User: How can a nanobody grip a mostly helical patch where exposed leucine and aromatic side chains sit among polar ones? The target is a Fido domain-containing protein from Alphaproteobacteria.

Target sequence: MKPPVWVPLAAVFVIHDRQIARHGGGAGLRDRALLESGCSRPLNLWAYGSPSLEELSAAYAFGIVKAHAFIDGNKRTAFVTAITFLRLNDLVFRPDPVGGVQMMEGLAAGTVSEADFATWLQEGTTPLAS

Starting nanobody: QVQLQESGGGLVQAGGSLRLSCAASGNSYLKGPMGWYRQAPGKEREFVAAINYEGNAKYADSVKGRFTISRDNAKNTVYLQMNSLKPEDTAVYYCASLLYGYWGQGTQVTVSS

Backbone model:
């Protein structure tokens, strides 16, 4: 069984910086420990069981958005991190842009569960062409 | 800056045992999951074992039942007990912090037939 390729915390900060540079908002991290806990969620899920790559991706999105550790850009950082994780593991996710915003808003608000988010990822994910 | 330092590698006969250690500077770097990986010459780096802060472990199929990962959180140290060593276990073994993406310099393990 091939282990997942993880997104290191430094890459999450790079993703966040790019989201702020491209879309605006206040830069900065309010709580490093909360971000670390959020980013540990997929690693712990993997340690306790045998989750799919899409379940691990959803764990990144959920962990980061619920941590709300950045001043701004938490939803976009969470989403791009989740998609980056899929790409590192040879999966491509191509969301409808409006649908992506709605799903991230629902995940942040608690109206979309982590499991529902994982299902949505599975429905839109294809293997990277060889 | 974070440093992971492996130790305990060496030359051992097939069937023998070694215990690798990985010590980290800075407490925050051992709060998350830690892993051992290995790379033989001319091959890709491969997963060996991982352990989260609470002690839950995962192993590659090739080492399951022979290797044991453990951690001592008070000493900020992760261990890999390697038993029943085989020549195919010959590699440089790397300790990694999975959350932060930091790697040690590696320690050579050589198993003679």
């Amino acid at each position: 069984m091939k282990p997942p390729v993880w997104v290191p915390l430094a890459a999450v900060f790079v993703i966040h910086d790019r989201q702020i540079a491209r879309h605006g908002g206040g830069a900065g991290l309010r709580d490093r420990a909360l971000l670390e806990s959020g980013c540990s969620r997929p690693l712990n899920l993997w340690a306790y069981g045998s989750p799919s790559l899409e379940e691990l991706s959803a764990a990144y999105a959920f962990g980061i958005v619920k941590a709300h550790a950045f001043i701004d850009g938490n939803k976009r950082t969470a989403f791009v991190t989740a998609i980056t994780f899929l790409r590192l593991n040879d999966l491509v996710f191509r969301p409808d842009p409006v649908g992506g915003v709605q799903m991230m808003e629902g995940l942040a608000a608690g109206t979309v569960s982590e499991a529902d988010f994982a299902t949505w990822l599975q429905e839109g994910t294809t293997p990277l062409a060889s | 800056q974070v440093q992971l330092q492996e130790s305990g590698g060496g030359l051992v006969q097939a069937g023998g045992s070694l215990r690798l250690s990985c010590a980290a500077s800075g407490n925050s770097y051992l709060k998350g999951p830690m892993g051992w990986y290995r790379q033989a010459p001319g091959k890709e780096r491969e997963f060996v074992a991982a352990i989260n802060y609470e002690g839950n472990a995962k192993y590659a199929d090739s080492v399951k039942g022979r290797f044991t990962i453990s951690r001592d959180n008070a000493k900020n140290t992760v261990y890999l007990q390697m038993n029943s060593l085989k020549p195919e276990d010959t590699a440089v073994y790397y300790c990694a912090s999975l959350l932060y993406g930091y790697w040690g310099q590696g320690t050579q393990v050589t198993v003679s037939s």

Model: It has to cover greasy surface while leaving buried polar groups with partners. All structures and binding effects here are computed, not measured. Numbering runs sequentially along each chain, not by an antibody scheme.

User: The binder's Pro33, in CDR1, rests on target Leu43. How does P33R rank against the starting design?

Model: The starting design is predicted to bind far more strongly and stays the working design. The variant has no reliable pose, perhaps because a long, charged arginine fits poorly against leucine.

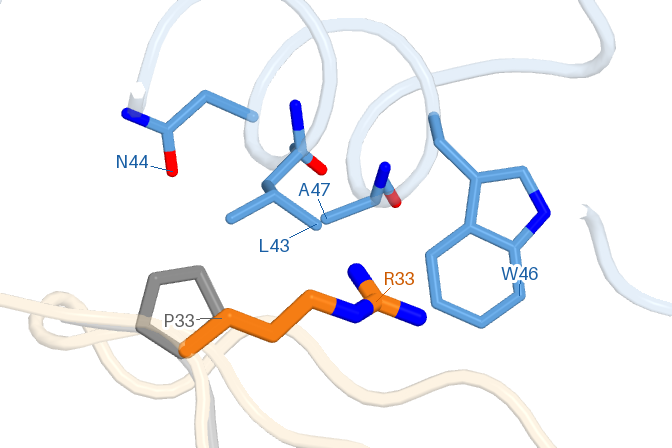
P33R laid onto the earlier pose near Leu43 and Trp46, with the old side chain gray, the new orange and target residues blue. Only one of the repeated predictions is pictured each time, with dashes for its possible hydrogen bonds; some don't hold up in repeat predictions, and the text doesn't count them.

User: The binder's Asn56, in CDR2, hydrogen-bonds to target Tyr48. Its Leu99, in CDR3, contacts target Glu36, Cys39 and Leu43 and pairs backbones with Leu9. Is N56S/L99H predicted to bind more strongly?

Model: No, far more weakly, and no convincing complex emerges. Polar histidine may not suit leucine's place, but the two substitutions cannot be separated.

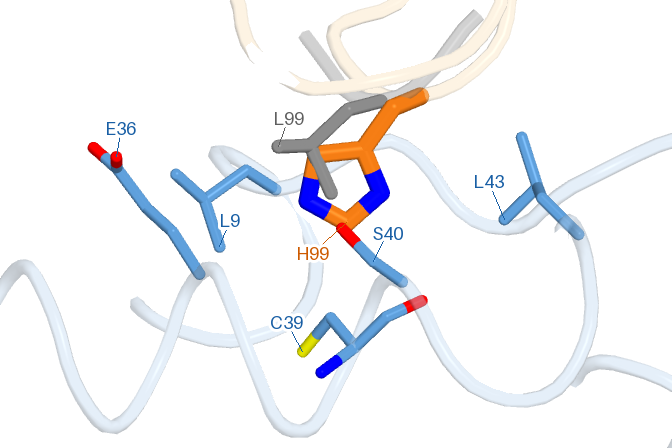
L99H with target Leu9, Glu36, Cys39 and Leu43.

User: In CDR2, Asn52 hydrogen-bonds to target Asn44 and lies against Ala47, while Glu54 grazes Tyr48. What affinity change is expected for N52T/E54D?

Model: An increase, making this the working design. Both new residues touch the target only lightly, and binder Asn56 loses its bond to Tyr48. The contacts do not explain the gain, and neither substitution can be credited alone.

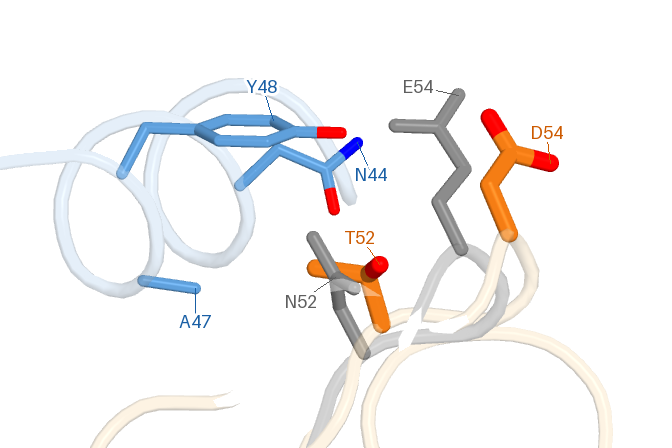
N52T/E54D near target Asn44, Ala47 and Tyr48.

User: Binder Gly32 has no steady target contact. Which binds more strongly, G32N or the working design?

Model: Neither, as modelled, so glycine stays. Asn32 hydrogen-bonds to target Ser40, but binder Tyr37 loses contact with target Pro3. The new bond may only repay the cost of displacing water.

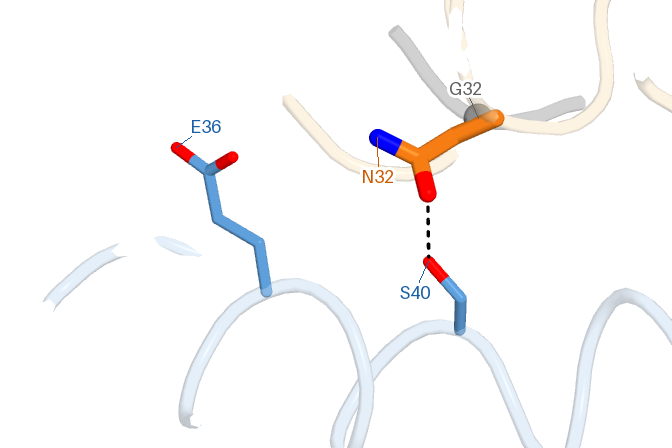
G32N near target Glu36 and Ser40.

User: Ser28, also in CDR1, makes no lasting contact either. Is S28D predicted to bind more strongly?

Model: Yes, and it joins the working design. Asp28 also stays clear of the target, so any effect is presumably indirect, through loop shape or overall charge.

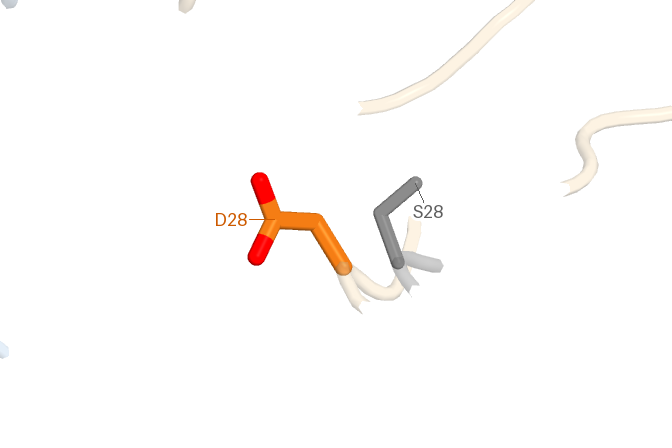
S28D, with no target residue close enough to draw.

User: Binder Pro33 and Leu98 both touch target Leu43, and Leu98 also meets Trp6. What is expected for P33W/L98Y?

Model: A large decrease in predicted affinity, with no dependable pose. Two added aromatics may crowd Leu43, though either alone could be responsible.

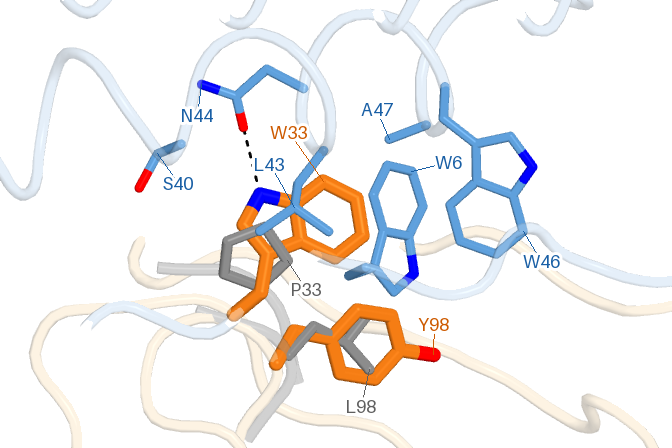
P33W/L98Y near target Trp6, Leu43 and Trp46.

User: Binder Asn56 now bonds to target Ala47's backbone and leans on Tyr48, while Leu99 keeps its original contacts. How does N56I/L99W rank?

Model: The working design is predicted to bind far more strongly, and the variant cannot be placed with confidence. Tryptophan may be too large here, but isoleucine's contribution is unknown.

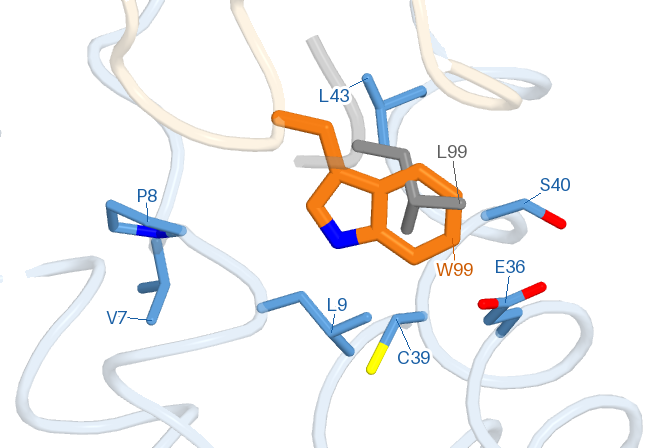
L99W with target Leu9, Glu36, Cys39 and Leu43.

User: Is N56T alone, replacing that partner of Ala47 and Tyr48, predicted to bind more strongly?

Model: No, it appears comparable, and asparagine stays. Thr56 still lies against Tyr48, but the Ala47 bond goes, as does binder Tyr37's contact with Pro3. That hydrogen bond therefore seems dispensable.

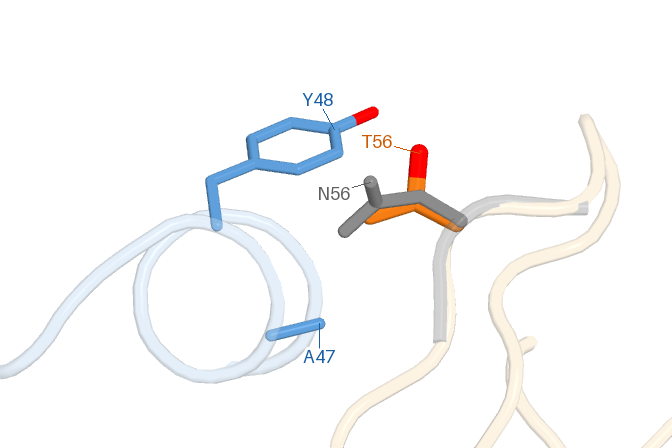
N56T beside target Ala47 and Tyr48.

User: Gly101, in CDR3, just brushes target Pro8. What change is expected for G101L?

Model: A decrease, so glycine remains. Leu101 settles against Pro8, but binder Leu98 loses target Trp6 and binder Tyr100 no longer packs against Glu36. The added side chain probably shifts the loop at its neighbours' expense.

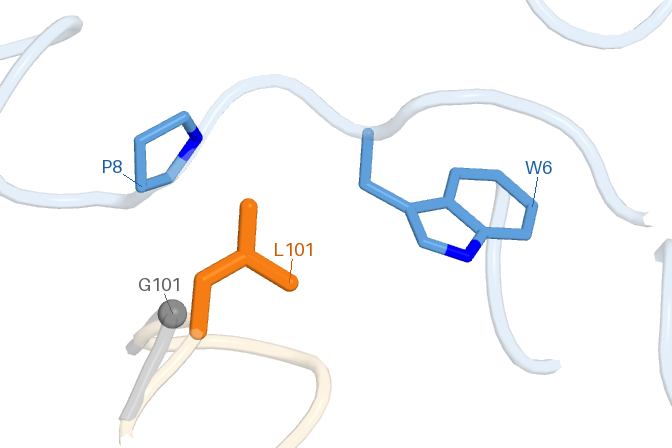
G101L near target Trp6 and Pro8.

User: Back at binder Pro33, on target Leu43, how does P33V rank?

Model: The variant appears stronger in the predictions and becomes the working design. Val33 touches the same leucine. Its compact, branched side chain may fit more snugly, or the backbone may benefit from losing proline's constraint.

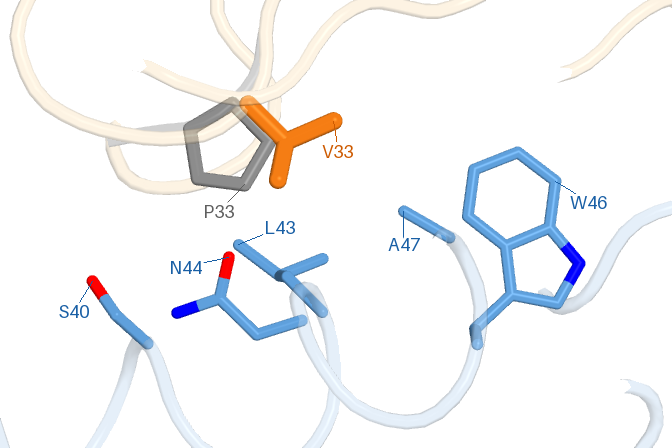
P33V near target Leu43, Asn44 and Trp46.

User: Binder Ala50 sits against target Trp46. Is A50V predicted to bind more strongly?

Model: No, about equally, so alanine is kept. Val50 meets the same ring, suggesting room for extra methyl groups but little reward for them.

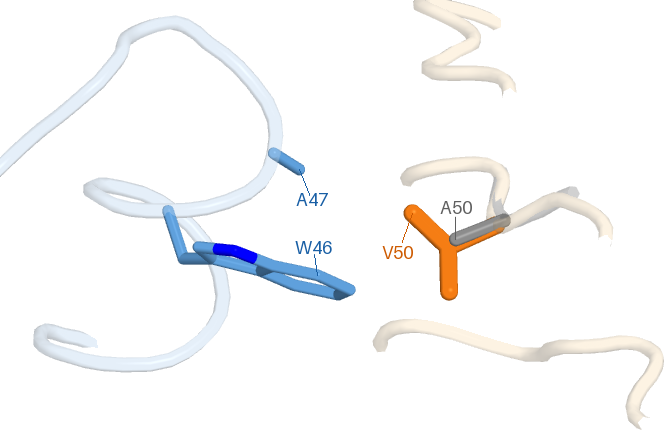
A50V beside target Trp46 and Ala47.

User: Binder Leu99 now contacts target Glu36 and Cys39 and still pairs backbones with Leu9. What is expected for L99P?

Model: Lower predicted affinity, so leucine stays. Pro99 keeps the backbone bond but trades Glu36 and Cys39 for Leu43. Its short ring probably cannot fill the space leucine does.

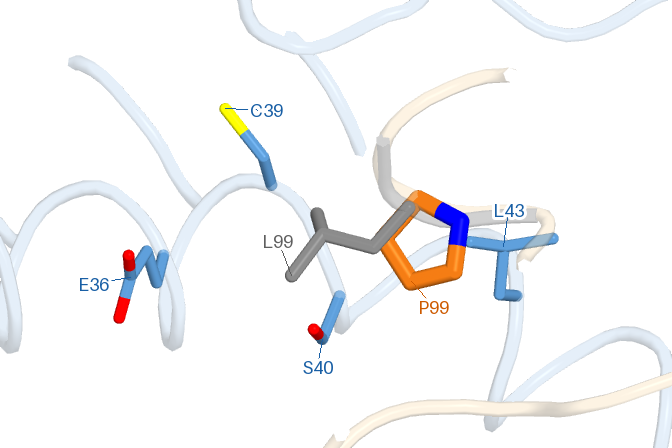
L99P with target Glu36, Cys39 and Leu43.

User: Binder Tyr100 lies against target Leu9 and Glu36 and hydrogen-bonds to the glutamate. How does Y100V rank?

Model: The working design is modelled as stronger. Val100 only skims Pro8 and Leu9, and a new contact between binder Leu98 and target Trp46 does not compensate. Tyrosine likely suits this mixed surface by offering both a ring and a hydroxyl.

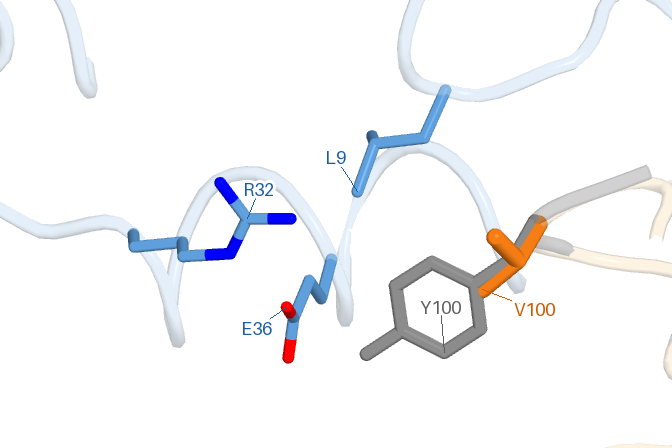
Y100V near target Leu9, Arg32 and Glu36.

User: Binder Val33 rests on target Leu43. Is V33A predicted to bind more strongly?

Model: No, more weakly, so valine stays. Ala33 still reaches Leu43, but binder Thr52 loses its contact with Tyr48, and Asn56 its bond to Ala47. Valine's bulk may help seat the neighbouring CDR2.

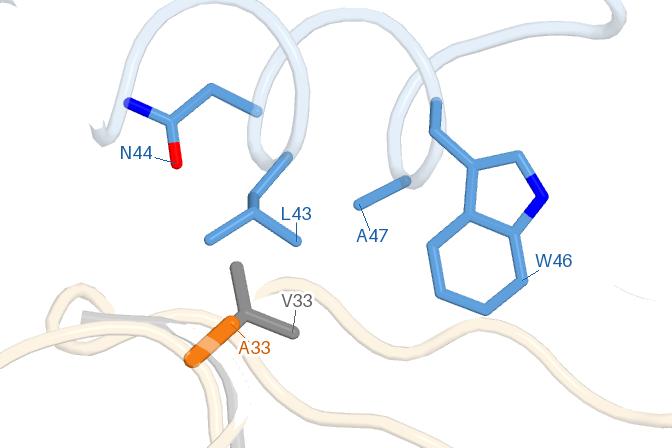
V33A near target Leu43, Trp46 and Ala47.

User: Binder Leu98 touches target Trp6 and Leu43. What change is expected for L98W?

Model: None to speak of, so leucine is retained. Trp98 additionally reaches Pro3 and Trp46, and binder Lys31 forms a salt bridge with Glu36, but binder Ala50 loses Trp46. Gains and losses may cancel. Since a large ring is tolerated here, bulk at 98 alone is unlikely to explain the P33W/L98Y result.

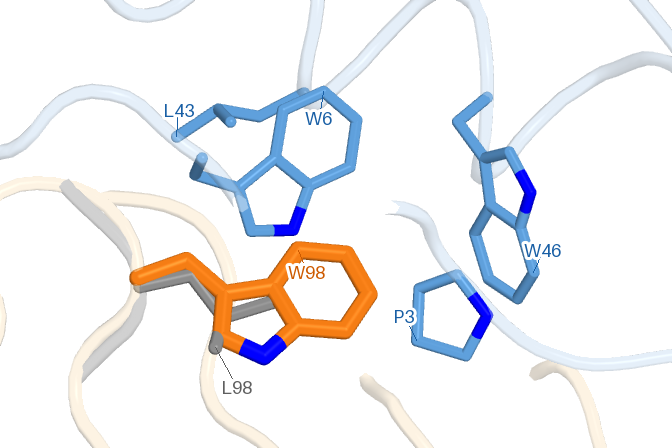
L98W among target Pro3, Trp6, Leu43 and Trp46.

User: And L98V, shortening that same partner of Trp6 and Leu43: how does it rank?

Model: The working design is predicted to bind far more strongly. Val98 touches the same two residues, so the contacts alone do not explain the drop. It may leave a gap that leucine and tryptophan both fill.

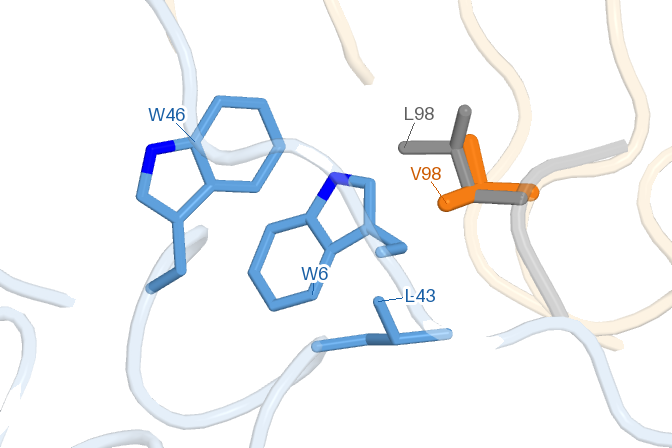
L98V near target Trp6, Leu43 and Trp46.

User: Binder Lys58 lies along target Trp46 and Ala47 and hydrogen-bonds to the backbones of Trp46 and Gly49. Is K58R predicted to bind more strongly?

Model: No, it appears weaker, and lysine stays. Arg58 keeps both bonds but loses Ala47, while binder Tyr37 loses Pro3. The broader guanidinium group may fit less neatly despite its equal charge.

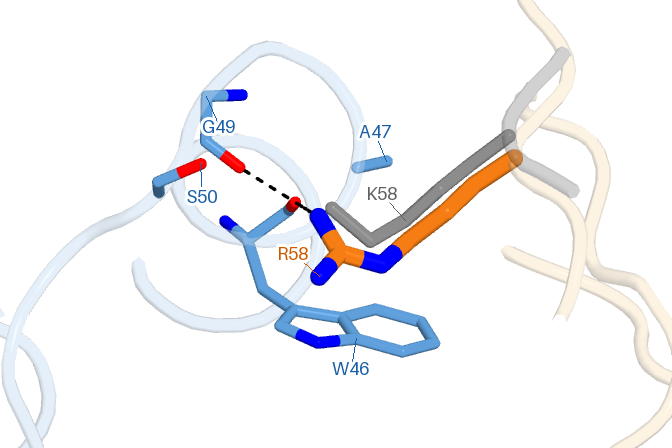
K58R beside target Trp46, Ala47 and Gly49.

User: Which design comes out best overall?

Model: The one carrying S28D/P33V/N52T/E54D. It is predicted to bind far more strongly than the start, with a confidently modelled interface.

Final sequence: QVQLQESGGGLVQAGGSLRLSCAASGNDYLKGVMGWYRQAPGKEREFVAAITYDGNAKYADSVKGRFTISRDNAKNTVYLQMNSLKPEDTAVYYCASLLYGYWGQGTQVTVSS

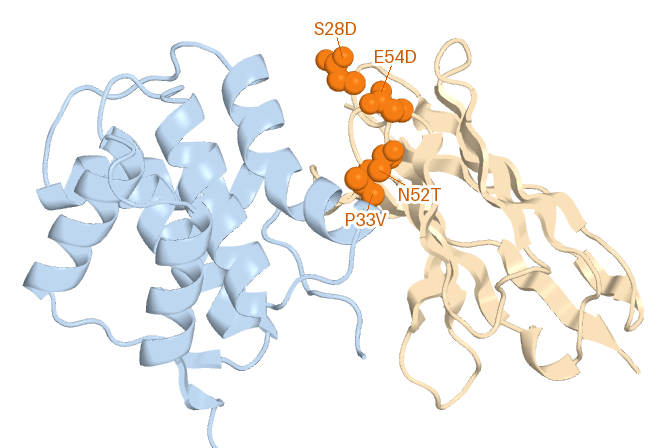
The final complex, target pale blue and binder pale orange, with side chains that differ from the start as orange spheres.

User: What does this target want from a binder?

Model: The predictions favor well-fitted nonpolar cover for target Trp6, Leu43 and Trp46. On the binder, that means valine at 33, leucine or tryptophan at 98, and alanine or valine at 50, with framework Tyr37 and Phe47 covering target Pro3.

In CDR3 they favor Leu99 against target Glu36 and Cys39, with its backbone paired to Leu9, then Tyr100 bonding to Glu36, and glycine at 101. In CDR2 they favor Lys58 bonding to the target backbone, and asparagine or threonine at 56 against Tyr48. Thr52 with Asp54 is favored as a pair, as is Asp28, for reasons the contacts leave open.

They argue against arginine at 33 or 58, leucine at 101, and shrinking the side chains at 33, 98, 99 or 100. Histidine or tryptophan at 99 and tryptophan at 33 are suspect, though seen only in double substitutions. Extra contacts alone do not promise higher predicted affinity, particularly when neighbouring residues lose theirs.